A histidine stands on one helical face of the target, a HEAT repeat domain-containing protein from Ignavibacteriota, with nonpolar side chains on one hand and a cluster of arginines and lysines nearby. A 63-residue minibinder is modelled against this face. All structures here are computed, and each verdict rests on a prediction about the interface, not on a measured affinity.

Target sequence: MGHKNDSKLIAEMIQMTKDSEEGGTEEIRNRLEGYLEKESFRVGRYAAITLGKLRMHESLPALLRACSVPELQEVALHSLRLIDGGNIEGTTAKLLREGPESLRREAILTIEKRGIESPEIEAELRKAAGSGEGVSSRMAEQALKRLRNKSYS

Starting binder: MPLTPEEKEKLIRAFLENFEREFPRLIRRVRKTGDPREAIELIEDFAKDQYFEIKTVLEMLRG

The two are predicted to dock like this:
Amino acid sequence: MGHKNDSKLIAEMIQMTKDSEEGGTEEIRNRLEGYLEKESFRVGRYAAITLGKLRMHESLPALLRACSVPELQEVALHSLRLIDGGNIEGTTAKLLREGPESLRREAILTIEKRGIESPEIEAELRKAAGSGEGVSSRMAEQALKRLRNKSYS
Amino acid sequence: MPLTPEEKEKLIRAFLENFEREFPRLIRRVRKTGDPREAIELIEDFAKDQYFEIKTVLEMLRG
């Protein structure tokens, strides 16, 4: 049952990319997000790839959540980069600025793991640290300290 | 439940048809860029896509 279901869903996702290089319908996006979050990690991996190939910008939060799942983290980060035109800095800055607490934490972890450095990221980290709200505020403060230490070297 | 031979053959065919469509697109994009750094990024992105796709397909065929 599991393998036959996975194969069916993977074949469907391969077909979704056949006719388009840009974002599909909201229905396709909702189905892919469901596959990413609720199906096996094999299906989820393919869903992340498909979201990236279709440039599903509305799915950036779902892909960032997938970054906290070890089996999906690498493919999710790859697809985030594809969607944002190879500028993951802009994606994480947007989530820091506009995302809920859980996604702000994921964005900060991504910044630290990838070593992302830009004026935009630094500005958003300062705003998050200054808010004083939640674990993400403390995480942002720590990230800023690492950036300042690096600038002295 | 493992895939039947027919289901495996269908999955392989779908994957191969998709690769045959995508690889020429990569070639055209790389030739069009004129910028070696952009070309490297395009090739690396394609290689990562293929890595994840092939890994998943092989897992399904072996299971």
């Amino acid at each position: 049952m599991g393998h036959k279901n996975d194969s069916k869903l993977i074949a469907e996702m391969i077909q979704m990319t056949k006719d388009s290089e840009e974002g599909g319908t909201e229905e396709i996006r909702n189905r892919l997000e469901g596959y990413l979050e609720k199906e096996s990690f094999r299906v989820g991996r393919y869903a992340a790839i498909t979201l990236g190939k279709l440039r599903m910008h509305e799915s950036l939060p779902a892909l960032l959540r997938a970054c906290s799942v070890p089996e999906l983290q690498e493919v999710a980060l790859h697809s985030l980069r594809l969607i944002d035109g190879g500028n993951i800095e802009g994606t994480t800055a947007k989530l820091l600025r506009e995302g809920p607490e859980s996604l702000r934490r994921e964005a900060i972890l991504t910044i630290e793991k990838r070593g992302i450095e830009s004026p935009e990221i630094e500005a958003e980290l300062r705003k998050a640290a200054g808010s004083g709200e939640g674990v993400s505020s403390r995480m942002a403060e720590q990230a800023l300290k690492r950036l300042r230490n690096k600038s002295y070297s | 439940m493992p895939l039947t031979p027919e289901e495996k053959e269908k999955l392989i065919r779908a994957f191969l048809e998709n690769f045959e469509r995508e690889f020429p697109r990569l070639i055209r994009r790389v030739r069009k860029t004129g910028d070696p750094r952009e070309a490297i990024e395009l090739i690396e992105d394609f290689a990562k896509d293929q890595y994840f796709e092939i890994k998943t397909v092989l897992e399904m065929l072996r299971g």

The binder presents two helices. The first runs past the target's Ile14, Lys18 and Glu21, and the second past its Tyr46, Ile49 and His78. Every replacement is made in the binder, and each variant is compared with the working design, the best one so far.

## Glu22 and Phe52

The variant Glu22Asp, Phe52Ile is predicted to bind much more weakly. In the working design, Glu22 forms a salt bridge with the target's Lys53, while Phe52 lies against its Ile49, Glu74, Val75 and His78. Aspartate has a shorter reach and isoleucine lacks the flat ring, so either could be responsible. The variant cannot be placed reliably, leaving its contacts unknown.

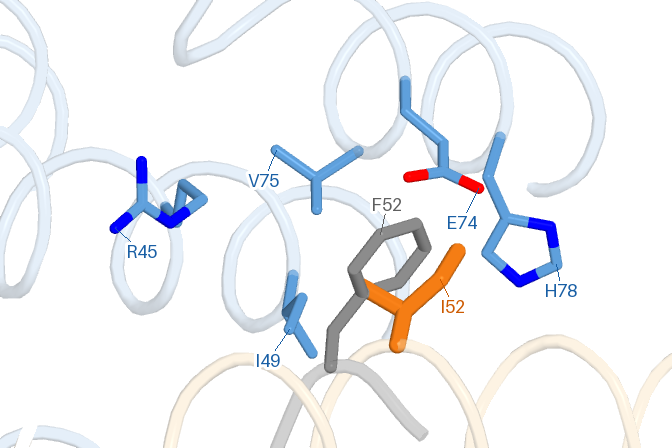
Phe52Ile near target Ile49, Glu74, Val75 and His78, with the old side chain gray, the new one orange and target residues blue. Dashes in these pictures mark polar contacts in a single prediction; only those that persist from model to model count as bonds in the text.

## Arg21, Phe52 and Thr56

Arg21Asp, Phe52Glu and Thr56Asp together give a poorer predicted binder. Arg21 had hydrogen-bonded to target Thr17, and Thr56 had rested on target Arg42 and Tyr46 while hydrogen-bonding to Arg45. No dependable arrangement emerges for the variant. Acids might seem suited to a basic surface, but Glu52 would put a charge beside nonpolar groups and the target's own Glu74.

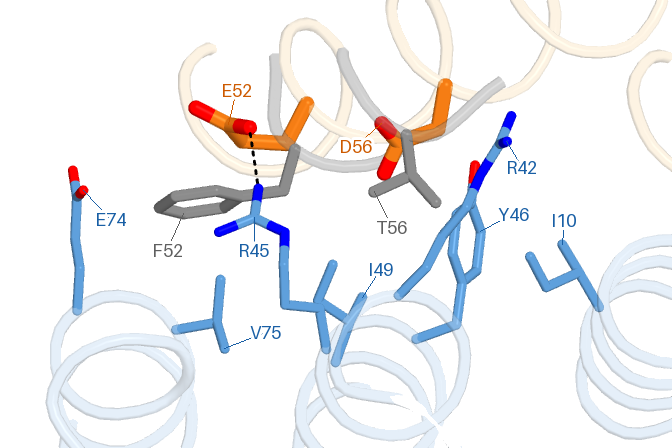
Phe52Glu and Thr56Asp with target Arg42, Arg45, Tyr46, Ile49 and Glu74.

## Leu3 and Phe52

With Leu3Met and Phe52Ile, the design is less likely to bind, by the model, and its position on the target is uncertain. Leu3, in the binder's opening loop, had touched target Lys4 and Ser7. Methionine is a fairly conservative substitute, so suspicion falls on the recurring isoleucine, although neither replacement is tested alone.

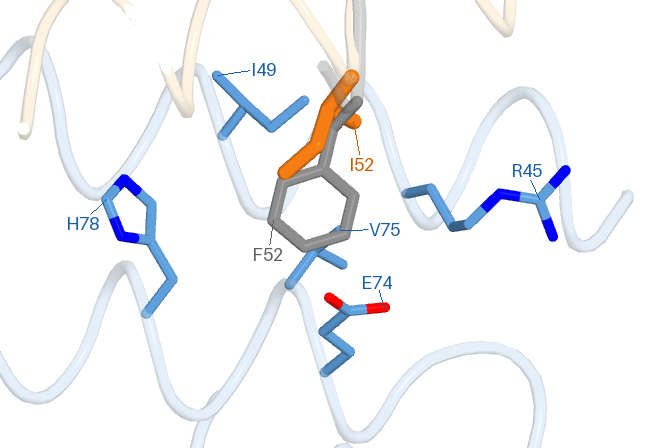
Phe52Ile beside target Arg45, Ile49, Val75 and His78.

## Glu7 and Arg25

Combining Glu7Leu with Arg25Phe is computed to be unfavorable. Both positions lie on the first helix, where Glu7 had met target Lys4 and Arg25 had formed a salt bridge with target Glu21. The model finds no convincing complex. Nonpolar side chains probably make poor partners for these charged groups.

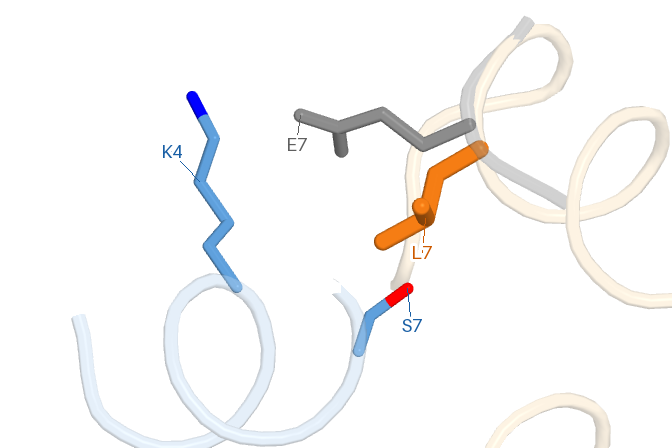
Glu7Leu near target Lys4 and Ser7, with the variant laid onto the earlier design's pose.

## Glu7 and Thr56

The pair Glu7Tyr and Thr56Trp makes a far poorer predicted binder, with no well-defined docking. Tyrosine removes the negative charge near target Lys4. Tryptophan brings the largest side chain to a place where a small threonine had fitted among target Arg42, Arg45 and Tyr46, so crowding is a plausible cause.

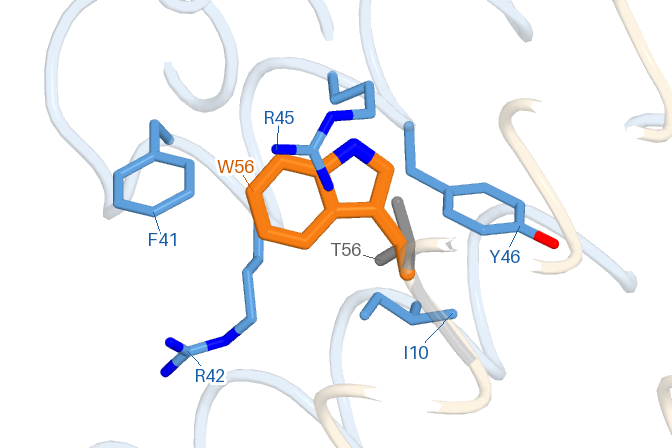
Thr56Trp among target Ile10, Arg42, Arg45 and Tyr46, with the variant superimposed on the earlier design's pose.

## Ala14 and Phe52

Ala14Asp with Phe52His is predicted to bind more weakly. Ala14 had only grazed the target's Ile14, a nonpolar neighbor with little to offer a carboxylate. Histidine keeps a ring at position 52, but a smaller, more polar one. Both may be mismatches, though the modelled complex is too uncertain to show how.

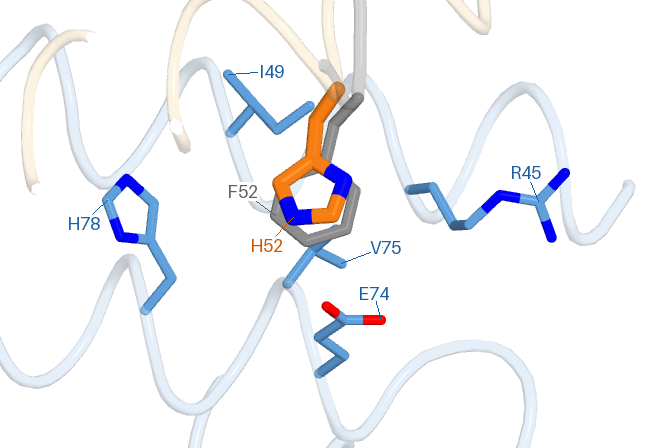
Phe52His with target Ile49, Glu74, Val75 and His78.

## Lys48 and Phe52

Lys48Tyr and Phe52Leu leave the design less likely to bind, by the model. The original residues, a helical turn apart, both lean on target His78, and the variant has no trustworthy placement. Tyrosine may be too bulky here, or leucine may fail to cover the surface that the phenyl ring covers.

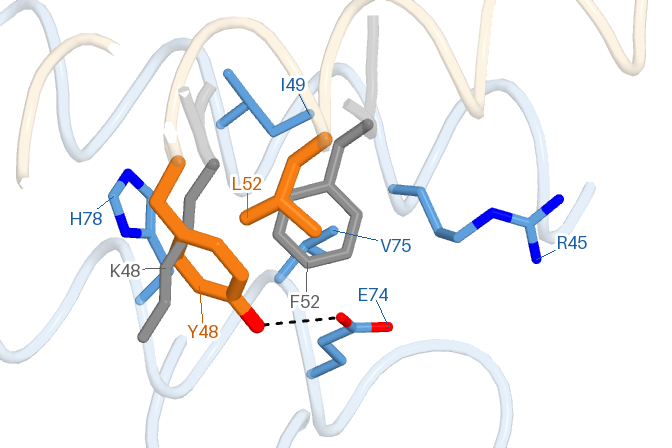
Phe52Leu and Lys48Tyr around target Ile49, Val75 and His78.

## Asp49, Phe52 and Lys55

The triple replacement Asp49Pro, Phe52Trp, Lys55Arg is computed to be unfavorable, and its binding geometry is unresolved. Asp49 had touched target Lys53 and hydrogen-bonded to His78. Proline lacks a backbone amide hydrogen and is likely to disturb the second helix. Tryptophan adds bulk, and Arg55 retains the positive charge that Lys55 had held close to target Arg45.

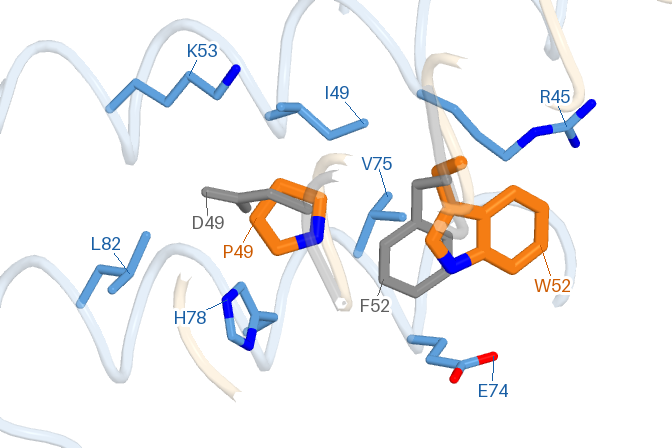
Phe52Trp and Asp49Pro near target Ile49, Lys53, Val75 and His78.

## Met1 and Ala14

The variant Met1Asp, Ala14Leu is predicted to bind more tightly and becomes the working design. Met1 had merely brushed the target's amino terminus, whereas Asp1 settles against its Lys4, a suitable neighbor for an acid. Leu14 reaches target Ala11 and Ile14, apparently filling nonpolar space that alanine left open. Either replacement, or both, could supply the gain.

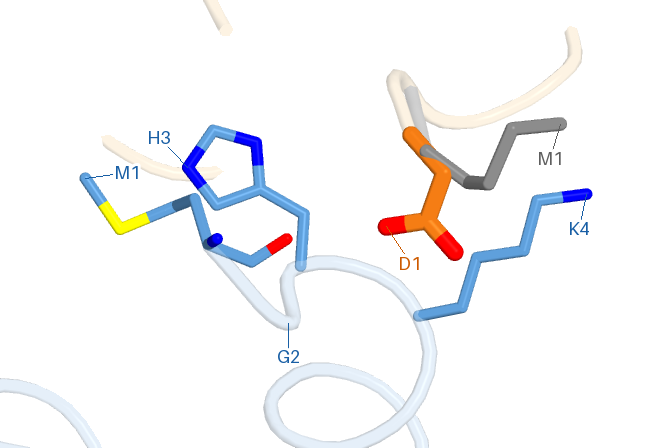
Met1Asp beside target Met1, Gly2, His3 and Lys4.

## Pro2, Glu7 and Asp45

Pro2Lys, Glu7Tyr and Asp45Lys yield a much poorer predicted binder that the model cannot dock with confidence. In the working design, Glu7 forms a salt bridge with target Lys4, which Pro2 just skims. Asp45 pairs with target Arg81 and touches Leu82. Removing both acids and adding lysines near these basic residues probably exchanges attraction for repulsion.

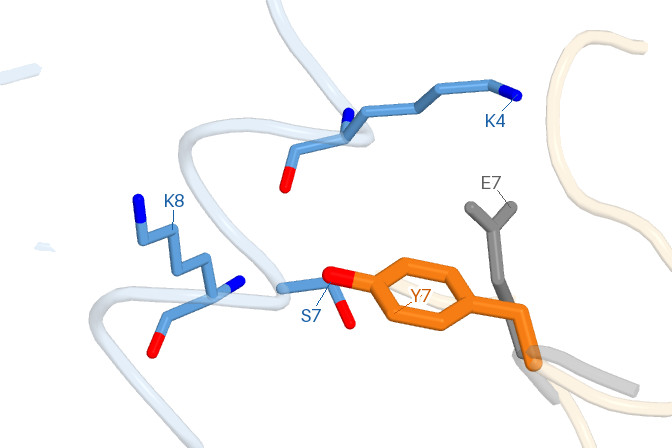
Glu7Tyr near target Lys4, Ser7 and Lys8, with the variant overlaid on the earlier design's pose.

## Arg29 and Thr56

Arg29Lys together with Thr56Val is computed to be favorable, and both are carried forward. Arg29 had sat close to the like charge of target Arg55, while Lys29 makes no lasting contact. Thr56 had touched target Arg42 and Tyr46, and the similarly sized Val56 rests on Tyr46. Less repulsion, or a more nonpolar partner for that ring, may outweigh the loss of the hydrogen bond from binder Arg21 to target Thr17.

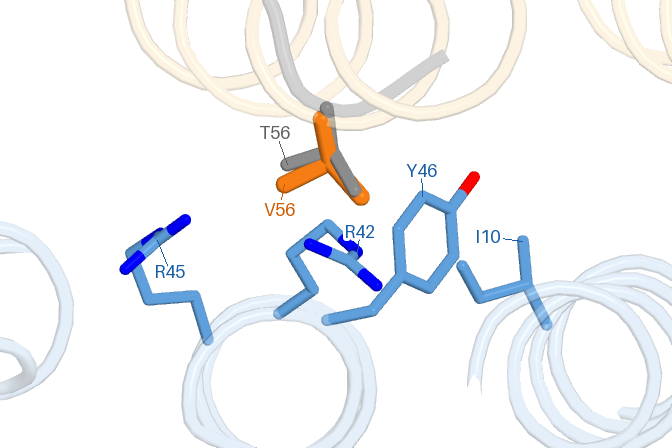
Thr56Val with target Ile10, Arg42, Arg45 and Tyr46.

## Asn18 and Phe52

With Asn18Glu and Phe52Trp, the design is predicted to bind far more weakly. Asn18 had touched target Ile14 and hydrogen-bonded to Thr17. Glu18 stays on Ile14 but trades that bond for one to Tyr46 and a salt bridge with Lys53. Trp52 keeps target Ile49, Glu74 and Val75 and gains Arg45, but leaves His78.

Elsewhere, binder Arg21 gains a hydrogen bond to the target backbone, while both ends of the binder lose theirs to the target's amino terminus. The contacts do not readily explain so large a drop, though losing the ring's hold on His78 may contribute.

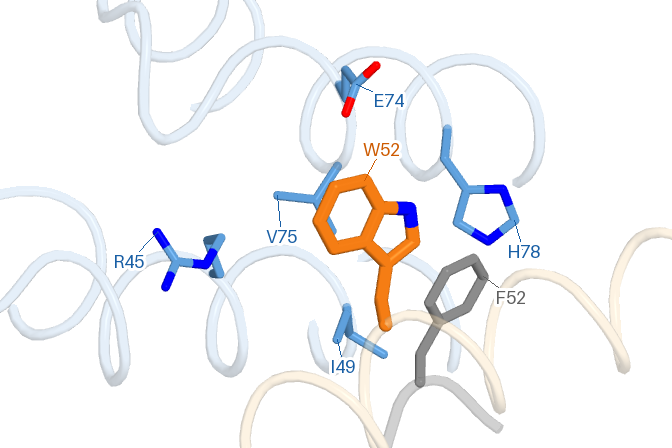
Phe52Trp among target Arg45, Ile49, Glu74, Val75 and His78.

## Pro2 and Arg21

Pro2Ala with Arg21Tyr gives a better predicted binder, which becomes the working design. Ala2, like proline, hardly meets the target. Tyr21 lies along target Lys18 as arginine did and adds a hydrogen bond to Glu21, plausibly a good use of an uncharged ring with a polar tip. Neighbors shift too: binder Phe15 reaches target Ile14, and Glu22 replaces Asn18 in bonding to target Thr17. The benefit cannot be assigned to one replacement.

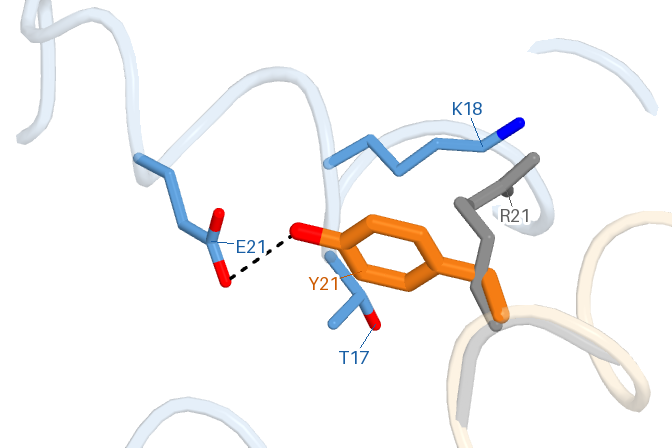
Arg21Tyr near target Thr17, Lys18 and Glu21, with the old binder laid onto the new pose.

## Pro5, Lys48 and Asp49

Pro5Glu, Lys48Ser and Asp49Thr make the design more likely to bind, by the model, and all three are kept. Position 5 stays clear of the target. Lys48 had touched target His78 while lying near the positive Arg81. Ser48 removes that charge and hydrogen-bonds to His78, taking over from Asp49, while Thr49 remains against target Lys53.

Binder Glu41 also gains a salt bridge with target Lys113, and Glu53 packs against Lys53, although Val56 loses touch with Ile10. Relieving repulsion while preserving a bond to His78 is a reasonable reading of the combined result.

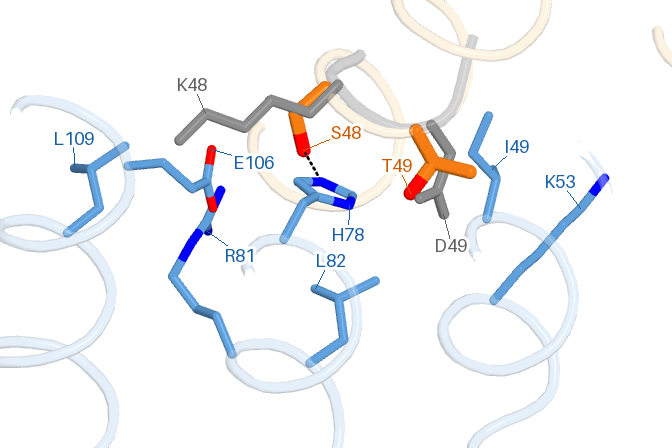
Asp49Thr and Lys48Ser with target Lys53, His78, Arg81 and Leu82.

## Ala2 and Glu7

Ala2Gln and Glu7Gln leave predicted binding about the same, so the working design stands. Gln2 remains at the fringe. Gln7 still touches target Lys4 but cannot form the salt bridge, while binder Asp1 and Leu3 pick up contacts with target His3. The charge at position 7 seems dispensable in this setting, which suggests that the earlier leucine and tyrosine variants suffered from more than its loss.

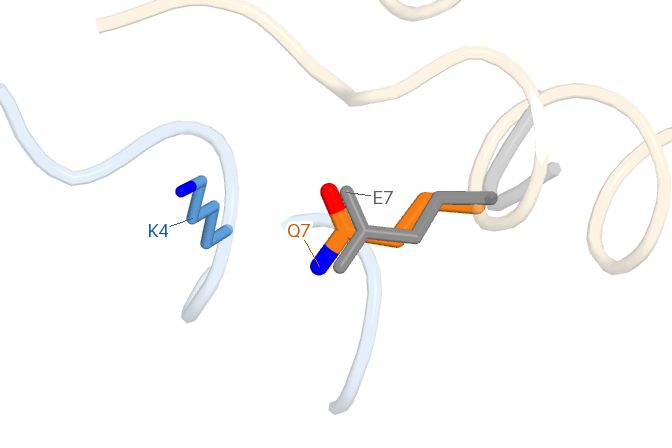
Glu7Gln beside target Lys4.

## Asp1 and Phe52

Asp1Glu paired with Phe52Ala is computed to be unfavorable. Asp1 had lain against target Gly2 and Lys4 and hydrogen-bonded to the His3 backbone, but the longer Glu1 scarcely makes contact. Ala52 retains only target Ile49, giving up Glu74, Val75 and His78, and binder Ser48 no longer packs against His78. The space vacated by the ring is a likely cost, though the terminus may share the blame.

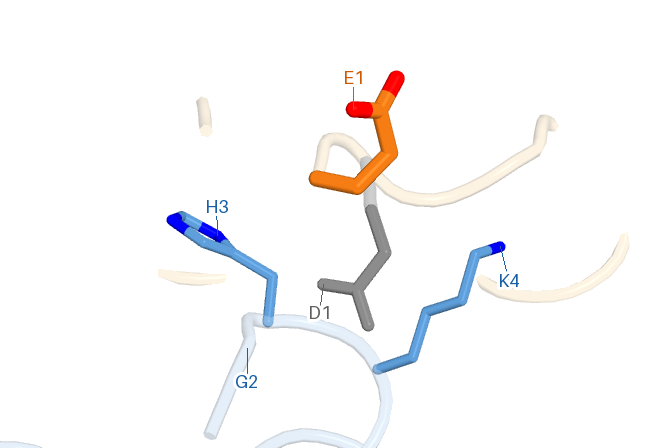
Asp1Glu near target Gly2, His3 and Lys4.

## Ala2, Lys32 and Met60

The variant Ala2Ser, Lys32Ala, Met60Val shows little change in predicted binding and is not adopted. Ser2 makes a backbone hydrogen bond to target Lys4, and position 32 has no stable contact in either form. Met60 had spread across target His3, Asp6, Ser7, Ile10 and Arg42, whereas Val60 reaches only Ser7. Either those contacts matter less than their extent suggests, or the other replacements compensate.

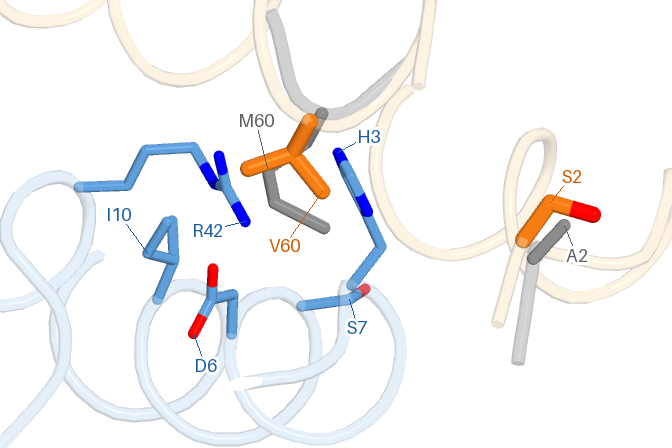
Met60Val and Ala2Ser with target His3, Asp6, Ser7, Ile10 and Arg42.

## The resulting design

The best design is the one formed by adding Pro5Glu, Lys48Ser and Asp49Thr to the earlier Met1Asp, Ala14Leu, Arg29Lys, Thr56Val, Pro2Ala and Arg21Tyr. It is predicted to bind far more tightly than the starting binder, and its interface is modelled with confidence.

Its sequence is: DALTEEEKEKLIRLFLENFEYEFPRLIRKVRKTGDPREAIELIEDFASTQYFEIKVVLEMLRG

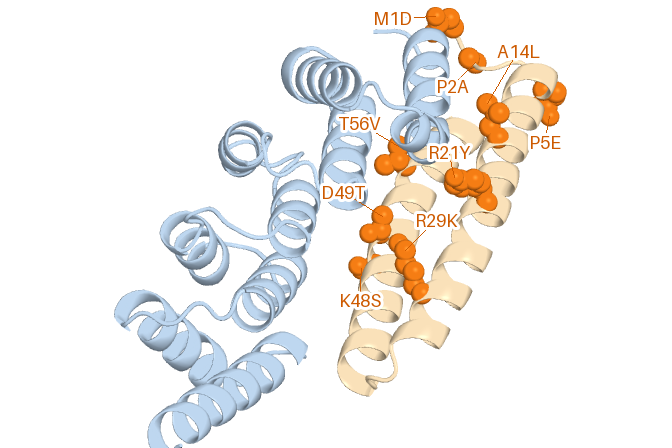
The whole complex, with the target pale blue, the binder pale orange and side chains that differ from the start as orange spheres.

## What the target asks of a binder

The predictions favor phenylalanine at binder position 52, set against target Ile49, Glu74, Val75 and His78. Every variant that replaces it fares worse, although each also carries another change. Around it, they favor compact side chains: serine at 48 to bond with His78, threonine at 49 beside Lys53, and valine at 56 against Tyr46.

On the first helix, the favored residues are leucine at 14 for the nonpolar patch at target Ala11 and Ile14, and tyrosine at 21 for Lys18 and Glu21. Acids meet the target's basic groups: binder Glu22 and Glu53 pair with Lys53, Glu41 with Lys113, Asp45 with Arg55, Arg81 and Lys113, and Glu59 with Arg42 and Arg45. Aspartate at 1 suits the target's amino terminus, while positions 2, 7 and 60 tolerate some variation.

The predictions argue against positive charge facing target Arg55 or Arg81, acids on the nonpolar patches, bulky rings at binder positions 7, 48 and 56, and proline midway along the second helix. Because replacements are always made in groups, each of these preferences remains an inference.